The target is a DUF2316 family protein from Gleimia hominis.

Target sequence: MSINAKQCDATAHELQNLCNKLTVSPAWIATKLGYANEQYLHEVLAIAPSVNPAEVWRVRDFLCAVAAKEGVRVPAFSVLKSSMRSTAKMWFGNWEVPAVD

Starting minibinder: HEEEEEEEEELSEEELEEIEEAKREIARVIREIHRILQRKGLSMFGELMQLFFQGLEEFENGASLREVRRFLRIVRRYLRRIQ

A model of the two together, with the target as the first chain:
């Protein structure tokens, strides 16, 4: 198993765990992100092979915004750190995070 | 005690410039890879995430010029593979 696969798996767990801590439903989250269904949200959280990397960052940032509103503690992401956002935008293009309100 | 080991804790200005230039080229290549994958609808984005994870490890620890150039070769090889 490559070290990159371990990082990807850890990141997916971090995202899934954050999502599970929120009081809003996965259905609500998927709707706010403009996804057709919850299955696509779960694919993004799992970082499935077909998922655009920009969507992974978009979900990460949206979940962090929801967590802040709910007073839920955001984990220390092992890879998707705030310090890497500018690099990700250079690599994958900008993404827009929907309003939590 | 005045014996300061001349540890190059810091890269020379020239090395820093070469590293930054290589990082800009890496970003350009990866952005092109991303555009190709979006345009073609290829289900290979997972490999692009793996490249991101690899690059993060190389760069977050203060990557040397050699390490950055090695990563540039990797992303260029990937670009050639998907074109």
């Amino acid at each position: 198993m490559s070290i990159n696969a371990k990082q990807c798996d850890a990141t997916a767990h971090e995202l899934q765990n954050l999502c599970n801590k929120l009081t809003v439903s996965p259905a609500w989250i998927a709707t706010k992100l403009g996804y057709a269904n919850e299955q696509y949200l779960h694919e993004v959280l799992a970082i499935a092979p077909s998922v655009n990397p920009a969507e992974v960052w978009r979900v990460r940032d949206f979940l962090c915004a929801v967590a802040a509103k709910e007073g839920v503690r955001v984990p220390a992401f092992s890879v998707l750190k705030s310090s890497m956002r500018s690099t990700a935008k250079m690599w994958f293009g900008n993404w827009e995070v929907p309003a939590v309100d | 005690h005045e014996e300061e080991e001349e540890e190059e804790e810091e890269l020379s200005e020239e090395e820093l410039e070469e590293i930054e230039e290589a990082k800009r080229e890496i970003a350009r290549v990866i952005r092109e890879i991303h555009r190709i994958l979006q345009r073609k609808g290829l289900s290979m984005f997972g490999e692009l995430m793996q490249l991101f994870f690899q690059g993060l490890e190389e760069f977050e620890n203060g990557a040397s010029l050699r390490e950055v150039r090695r990563f540039l070769r990797i992303v260029r090889r990937y670009l050639r593979r998907i074109q």

The structures and binding effects described here, however plausible, are computed rather than measured.

## Step 1: positions 53 and 71

With p.Phe53His in binder helix 3 and p.Phe71Trp in helix 4, the design is far inferior to the start by the score. Phe53 had rested against target Asn4, Gln7, Cys8 and Val79, and Phe71 against target Trp91. The variant cannot be placed reliably; polar histidine may suit that partly greasy patch poorly, but either edit could be responsible.

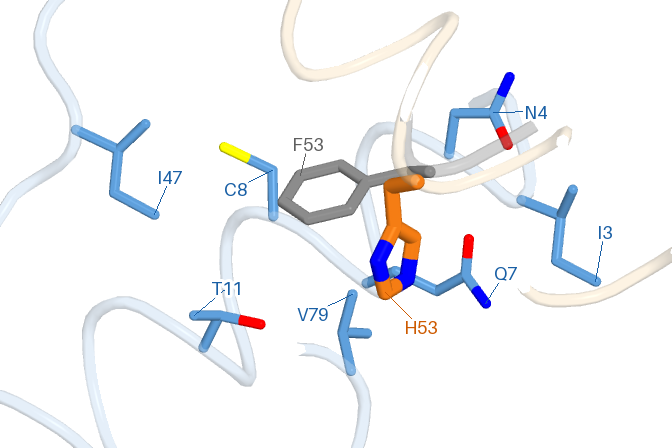
The p.Phe53His variant laid onto the earlier pose, with the old side chain gray, the new one orange, and target residues including Cys8 and Val79 blue. Here and below, any dashes link polar atoms that lie close in one sampled model; the text goes by what most predictions agree on, which may be fewer bonds.

## Step 2: positions 34, 43 and 53

Combining p.His34Tyr, p.Ser43Trp and p.Phe53Val is predicted to be very harmful. In helix 2, His34 had hydrogen-bonded to target Asn52 and leaned on Phe92, while binder Ser43 touched target Ser50. Both become bulkier as position 53 shrinks, and no dependable binding mode remains to show which matters.

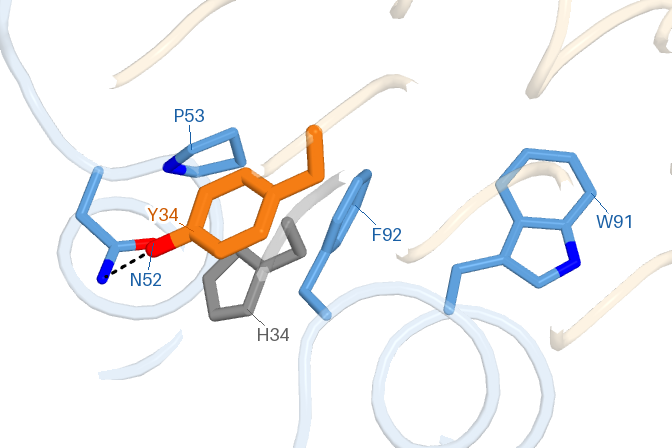
The p.His34Tyr edit beside target Asn52 and Phe92.

## Step 3: positions 31 and 82

The edits are p.Arg31Asn in helix 2 and p.Ile82Val in helix 4; the modelled interface improves, and this becomes the incumbent. Arg31 only grazed target residues 90 to 93, whereas the shorter asparagine hydrogen-bonds to the backbone of Met90 and Trp91. Binder position 82 has no lasting contact either way, so the amide is the likelier contributor.

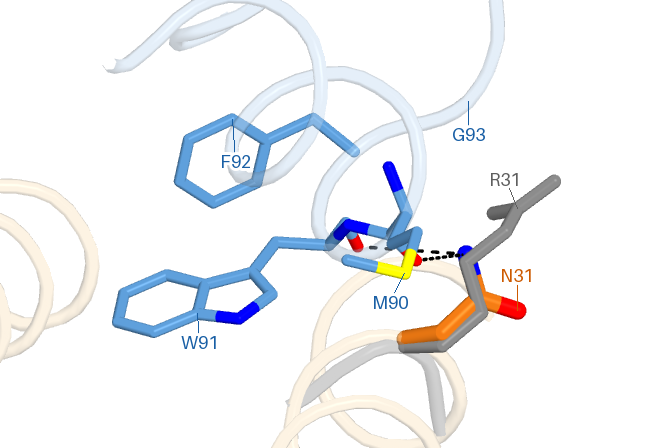
The p.Arg31Asn edit beside target Met90 and Trp91.

## Step 4: positions 42, 52 and 56

Along helix 3, p.Leu42Gln, p.Phe52Ile and p.Leu56Tyr leave the design far inferior to the incumbent by the score. Gln42 merely brushes target Pro49, and Ile52 gives up target Trp57 and Ala88 while reaching Pro53. Leu56 touched only target Met84; tyrosine spreads further and hydrogen-bonds to Trp57. Burying its hydroxyl may be costly, but the contacts offer no clear explanation.

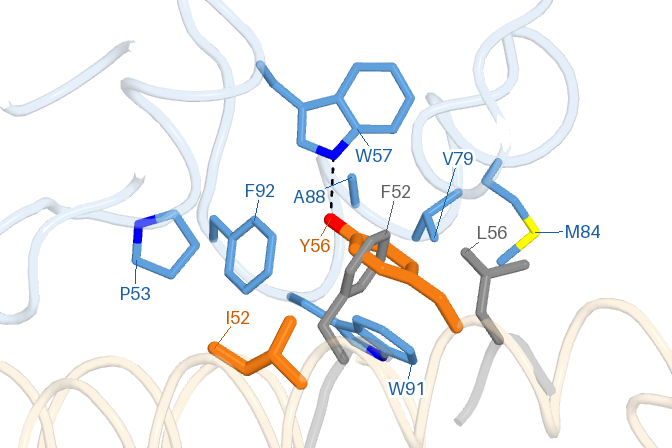
The p.Leu56Tyr and p.Phe52Ile edits among target Trp57, Met84 and Trp91.

## Step 5: positions 38 and 49

After p.Gln38Thr and p.Met49Tyr, the modelled interface deteriorates sharply. Gln38 hardly reached target Asn52, but Met49, in helix 3, lay against target Ile47 and Pro53. A rigid ring may not fit where flexible methionine did, although the variant's placement is too uncertain to tell.

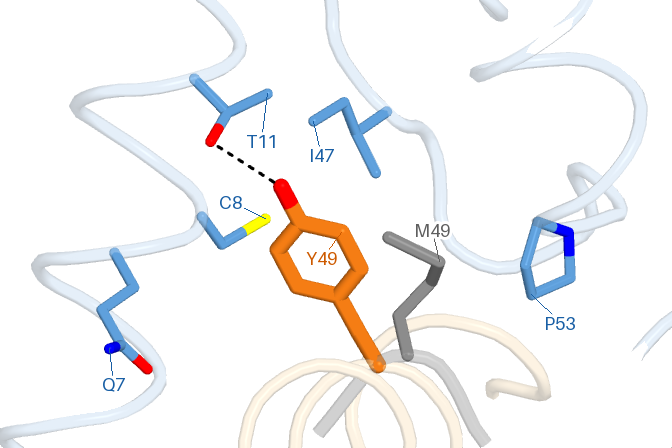
The p.Met49Tyr edit near target Ile47 and Pro53.

## Step 6: positions 31 and 42

The pair p.Asn31Gln and p.Leu42Ile is predicted to be strongly harmful. Gln31 keeps the hydrogen bond to the target's Met90 backbone but loses the one to Trp91, suggesting that the extra methylene misplaces the amide. Binder His34 also slips off target Phe92, despite new packing earlier in helix 2. Position 42 still makes no steady contact.

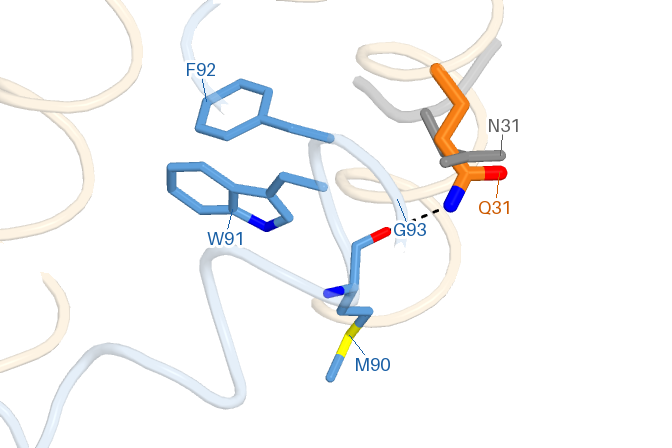
The p.Asn31Gln edit alongside target Met90 and Trp91.

## Step 7: positions 52 and 60

Introducing p.Phe52Lys and p.Glu60Thr into helix 3 gives a design far inferior by the score. Phe52 sat among target Trp57, Ala88, Trp91 and Phe92, while Glu60 hydrogen-bonded to target Ser83 and touched Met84. No trustworthy complex emerges, plausibly because lysine brings a charge into a hydrophobic pocket.

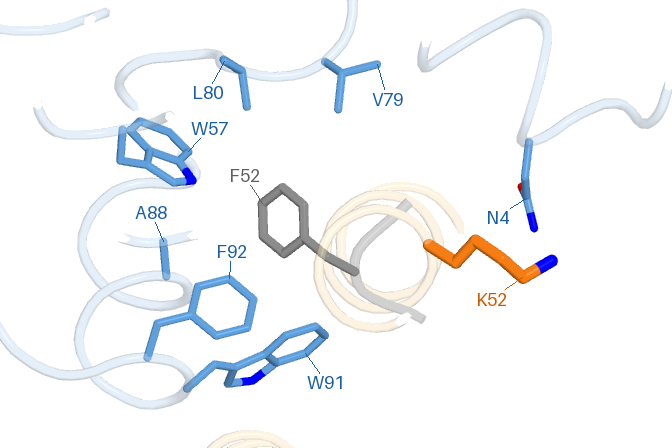
The p.Phe52Lys variant laid onto the earlier pose, near target Trp57, Trp91 and Phe92.

## Step 8: positions 30 and 34

With p.Ile30Val and p.His34Ala in helix 2, the modelled interface deteriorates badly. Val30 still meets target Trp91 and adds Phe92, but Ala34 reaches neither target Asn52 nor Phe92. Losing the imidazole, which offers both a hydrogen bond and a flat packing face, is the more probable cause.

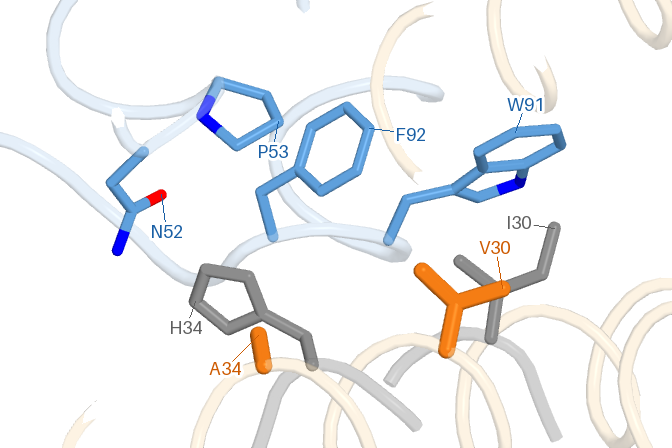
The p.Ile30Val and p.His34Ala edits near target Asn52, Trp91 and Phe92.

## Step 9: positions 27, 52 and 60

Together, p.Ala27Ile, p.Phe52Tyr and p.Glu60Met are predicted to be very harmful. They add bulk where Ala27 skimmed target Met90 and Trp91, bring a hydroxyl to the target's aromatic pocket, and remove the carboxylate near target Ser83. Without a reliable pose, these possible causes stay tangled.

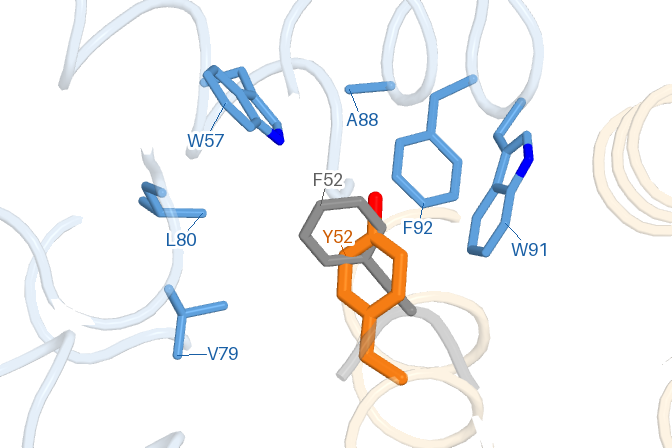
The p.Phe52Tyr variant laid onto the earlier pose, near target Trp57, Ala88 and Phe92.

## Step 10: positions 27, 30 and 53

The variant carrying p.Ala27Leu, p.Ile30Tyr and p.Phe53Leu is much inferior by the score. Ala27 and Ile30 faced target Trp91, and Phe53 covered target Cys8 and Val79. Larger side chains on helix 2 might crowd the tryptophan, but the docking is too uncertain to confirm it.

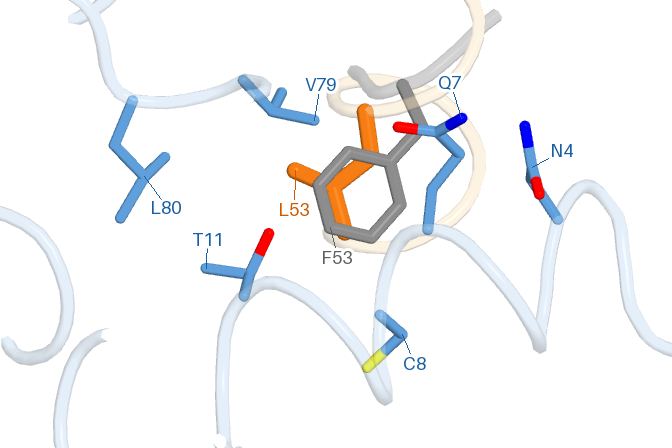
The p.Phe53Leu edit near target Cys8 and Val79.

## Step 11: positions 34, 42 and 51

Under p.His34Ile, p.Leu42Ile and p.Leu51Met, the modelled interface deteriorates severely, leaving no convincing pose. Neither leucine did much at the interface, whereas isoleucine at 34 cannot replace histidine's hydrogen bond to target Asn52. Suspicion again falls on losing His34, though that edit is not isolated.

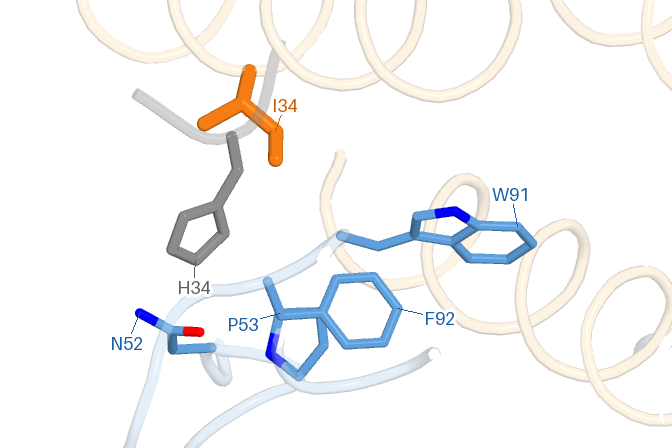
The p.His34Ile edit beside target Asn52 and Phe92.

## Step 12: positions 38, 45 and 53

Combining p.Gln38Leu, p.Phe45Leu and p.Phe53Ile gives a design superior by the score, and all three are carried forward. Leu38 settles against target Asn52, which glutamine only brushed. Leu45 keeps target Ser50, Val51 and Pro53 and adds a main-chain hydrogen bond to Pro49. Ile53 extends from target Cys8 and Val79 to Asn4 and Gln7. Smaller aliphatic side chains may let helix 3 seat more closely, since binder Phe52 now also reaches target Val79 and Met84.

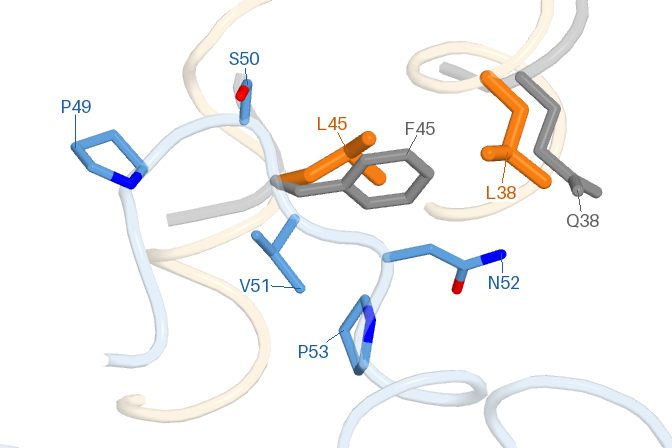
The p.Phe45Leu and p.Gln38Leu edits along target Pro49 to Pro53.

## Step 13: positions 53 and 56

The edits p.Ile53Phe and p.Leu56Met are predicted to be highly harmful. Each keeps its partners, with Phe53 adding target Thr11 and Met56 adding target Lys81. Elsewhere, however, binder Ile26 leaves target Trp91, and binder His34 and Glu57 lose hydrogen bonds to the target's Phe92 backbone and Gln7, respectively. The longer side chains may shift the whole binder.

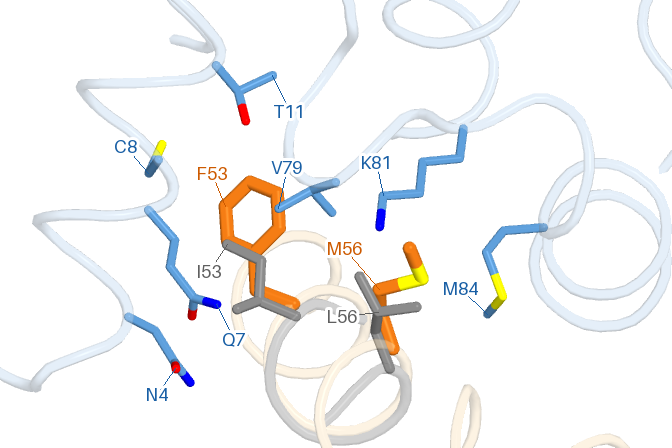
The p.Ile53Phe and p.Leu56Met edits near target Cys8, Val79 and Met84.

## Step 14: positions 42, 50 and 52

With p.Leu42Pro, p.Gln50Ile and p.Phe52Ala, the modelled interface improves, giving a new incumbent. Pro42, at the start of helix 3, skims target Pro49 and Ser50. Ile50 trades a backbone hydrogen bond to target Asn4 for packing across Asn4 and Ala5. Ala52 retains only target Trp91 and Phe92, but binder Leu56 and Phe59 now reach that tryptophan as binder Phe71 leaves it. Removing the ring may let the helix settle, although the edits share the credit.

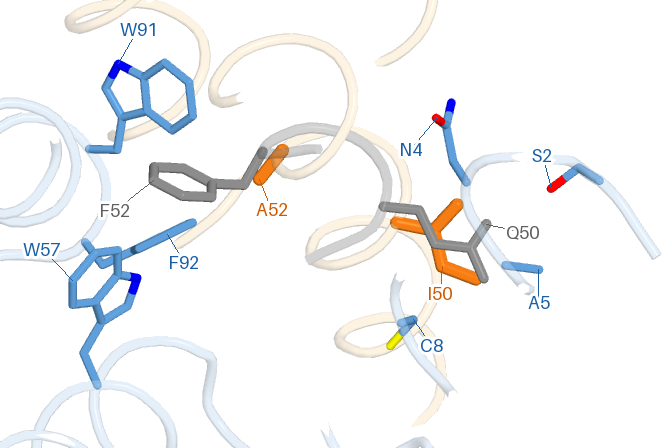
The p.Phe52Ala and p.Gln50Ile edits with target Asn4, Ala5, Trp91 and Phe92.

## Step 15: positions 60 and 67

Making p.Glu60Asp and p.Glu67Ala is predicted to be harmless but no gain, so the incumbent stays. Asp60 loses target Met84 yet keeps the salt bridge to Lys81, so a shorter acid appears sufficient. Position 67, in helix 4, has no regular partner on the target.

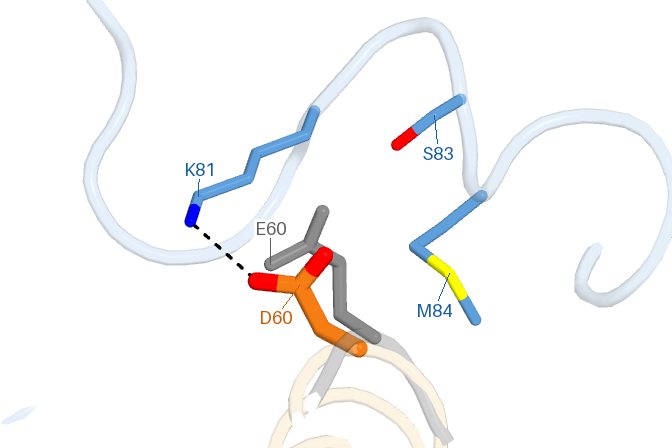
The p.Glu60Asp edit beside target Lys81, Ser83 and Met84.

## Step 16: positions 53 and 59

After p.Ile53His and p.Phe59Thr, the design is far inferior by the score. His53 leaves target Gln7 and Cys8 for the aromatic pocket, where it hydrogen-bonds to Trp57, and Thr59 lets go of target Trp91. The new polar bond apparently cannot repay the lost nonpolar packing.

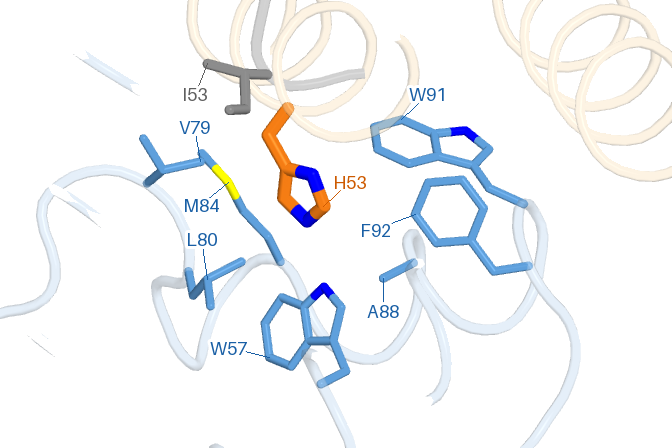
The p.Ile53His edit among target Trp57, Val79, Trp91 and Phe92.

## Step 17: positions 27, 57 and 60

With p.Ala27Gly, p.Glu57Phe and p.Glu60Arg, the modelled interface deteriorates greatly. Phe57 touches target Gln7 without glutamate's hydrogen bond, and Arg60 replaces the salt bridge to target Lys81 with a like charge. Gly27 leaves its contacts unchanged but may loosen helix 2. Any of these could contribute.

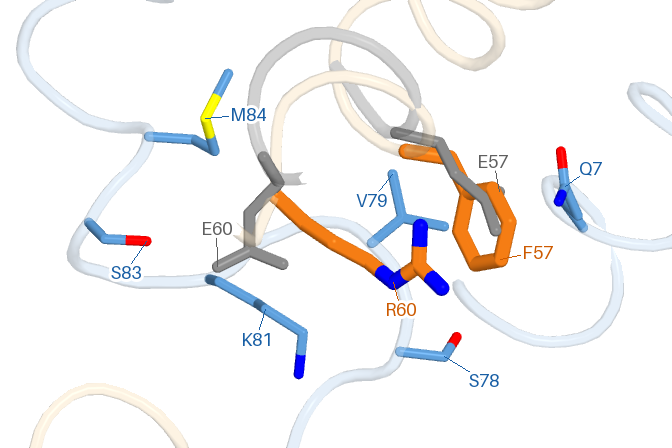
The p.Glu60Arg and p.Glu57Phe edits near target Lys81 and Gln7.

## Step 18: positions 50 and 60

The pair p.Ile50Val and p.Glu60Ser is about level with the incumbent by the score and is not kept. Val50 holds target Asn4 and swaps Ala5 for Cys8, while Ser60 touches only target Met84. The salt bridge thus looks dispensable, perhaps offset by regained contacts such as binder Met49 on target Ile47.

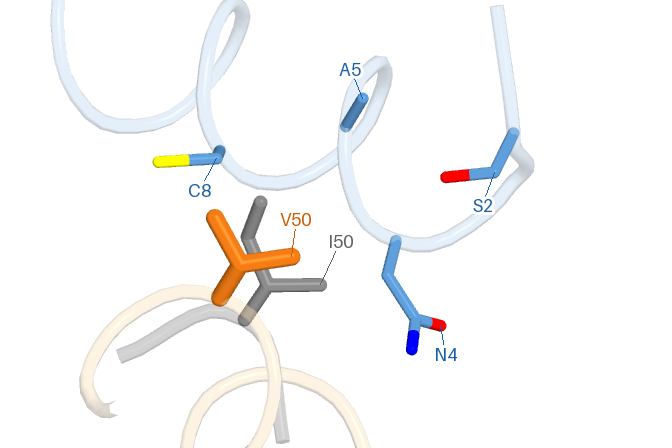
The p.Ile50Val edit near target Asn4, Ala5 and Cys8.

## Step 19: positions 54 and 60

Following p.Gln54Glu and p.Glu60Asp, the modelled interface is about as good as before, and the incumbent stands. Asp60 preserves glutamate's contacts with target Lys81 and Met84. Glu54 turns a glancing contact with target Asn4 into a hydrogen bond, which may gain little over bonding to water.

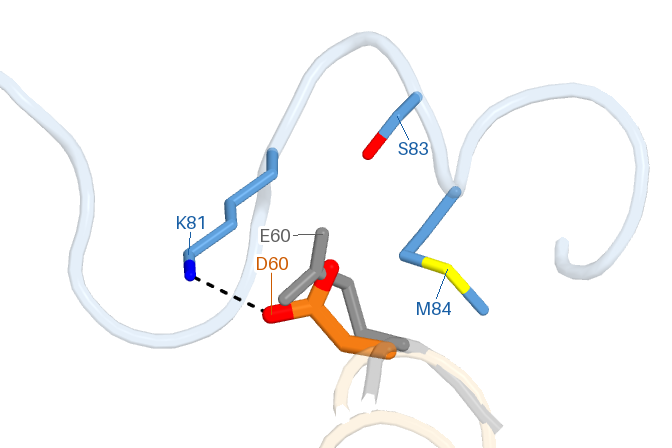
The p.Glu60Asp edit with target Lys81, Ser83 and Met84.

## What the predictions favor

The best design comes from step 14 and is far superior to the start by the score. It carries p.Arg31Asn, p.Gln38Leu, p.Leu42Pro, p.Phe45Leu, p.Gln50Ile, p.Phe52Ala, p.Phe53Ile and p.Ile82Val.

Final sequence: HEEEEEEEEELSEEELEEIEEAKREIARVINEIHRILLRKGPSMLGELMILAIQGLEEFENGASLREVRRFLRIVRRYLRRVQ

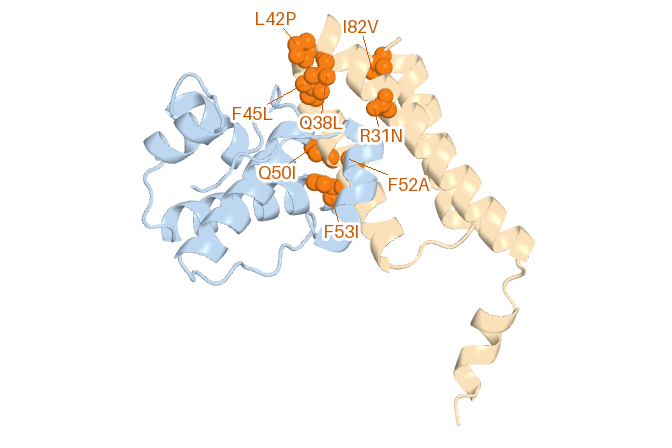
The whole final complex, with the target pale blue, the binder pale orange and side chains that differ from the start as orange spheres.

The predictions favor a nonpolar surround for target Trp91, built from binder Ile26, Ile30, Ala52, Leu56 and Phe59. Beside it they favor compact hydrogen-bonding side chains: Asn31 for the target's Trp91 backbone and His34 for target Asn52. Moderate aliphatic residues suit binder positions 38, 45, 50 and 53, with flexible Met49 on target Pro53 and the Gly46 backbone bonded to target Pro49. Binder Glu57 bonds to target Gln7, and position 60 accepts either acid or serine.

Since edits always come in groups, the warnings are inferences. The predictions disfavor replacing binder His34, lengthening Asn31, putting charged or polar groups at 52 or 53, placing tyrosine at 30, 49 or 56, and setting a positive charge opposite target Lys81. A bigger side chain with more contacts can accompany a poorer modelled interface, so the fit of helices 2 and 3 as a whole appears to matter most.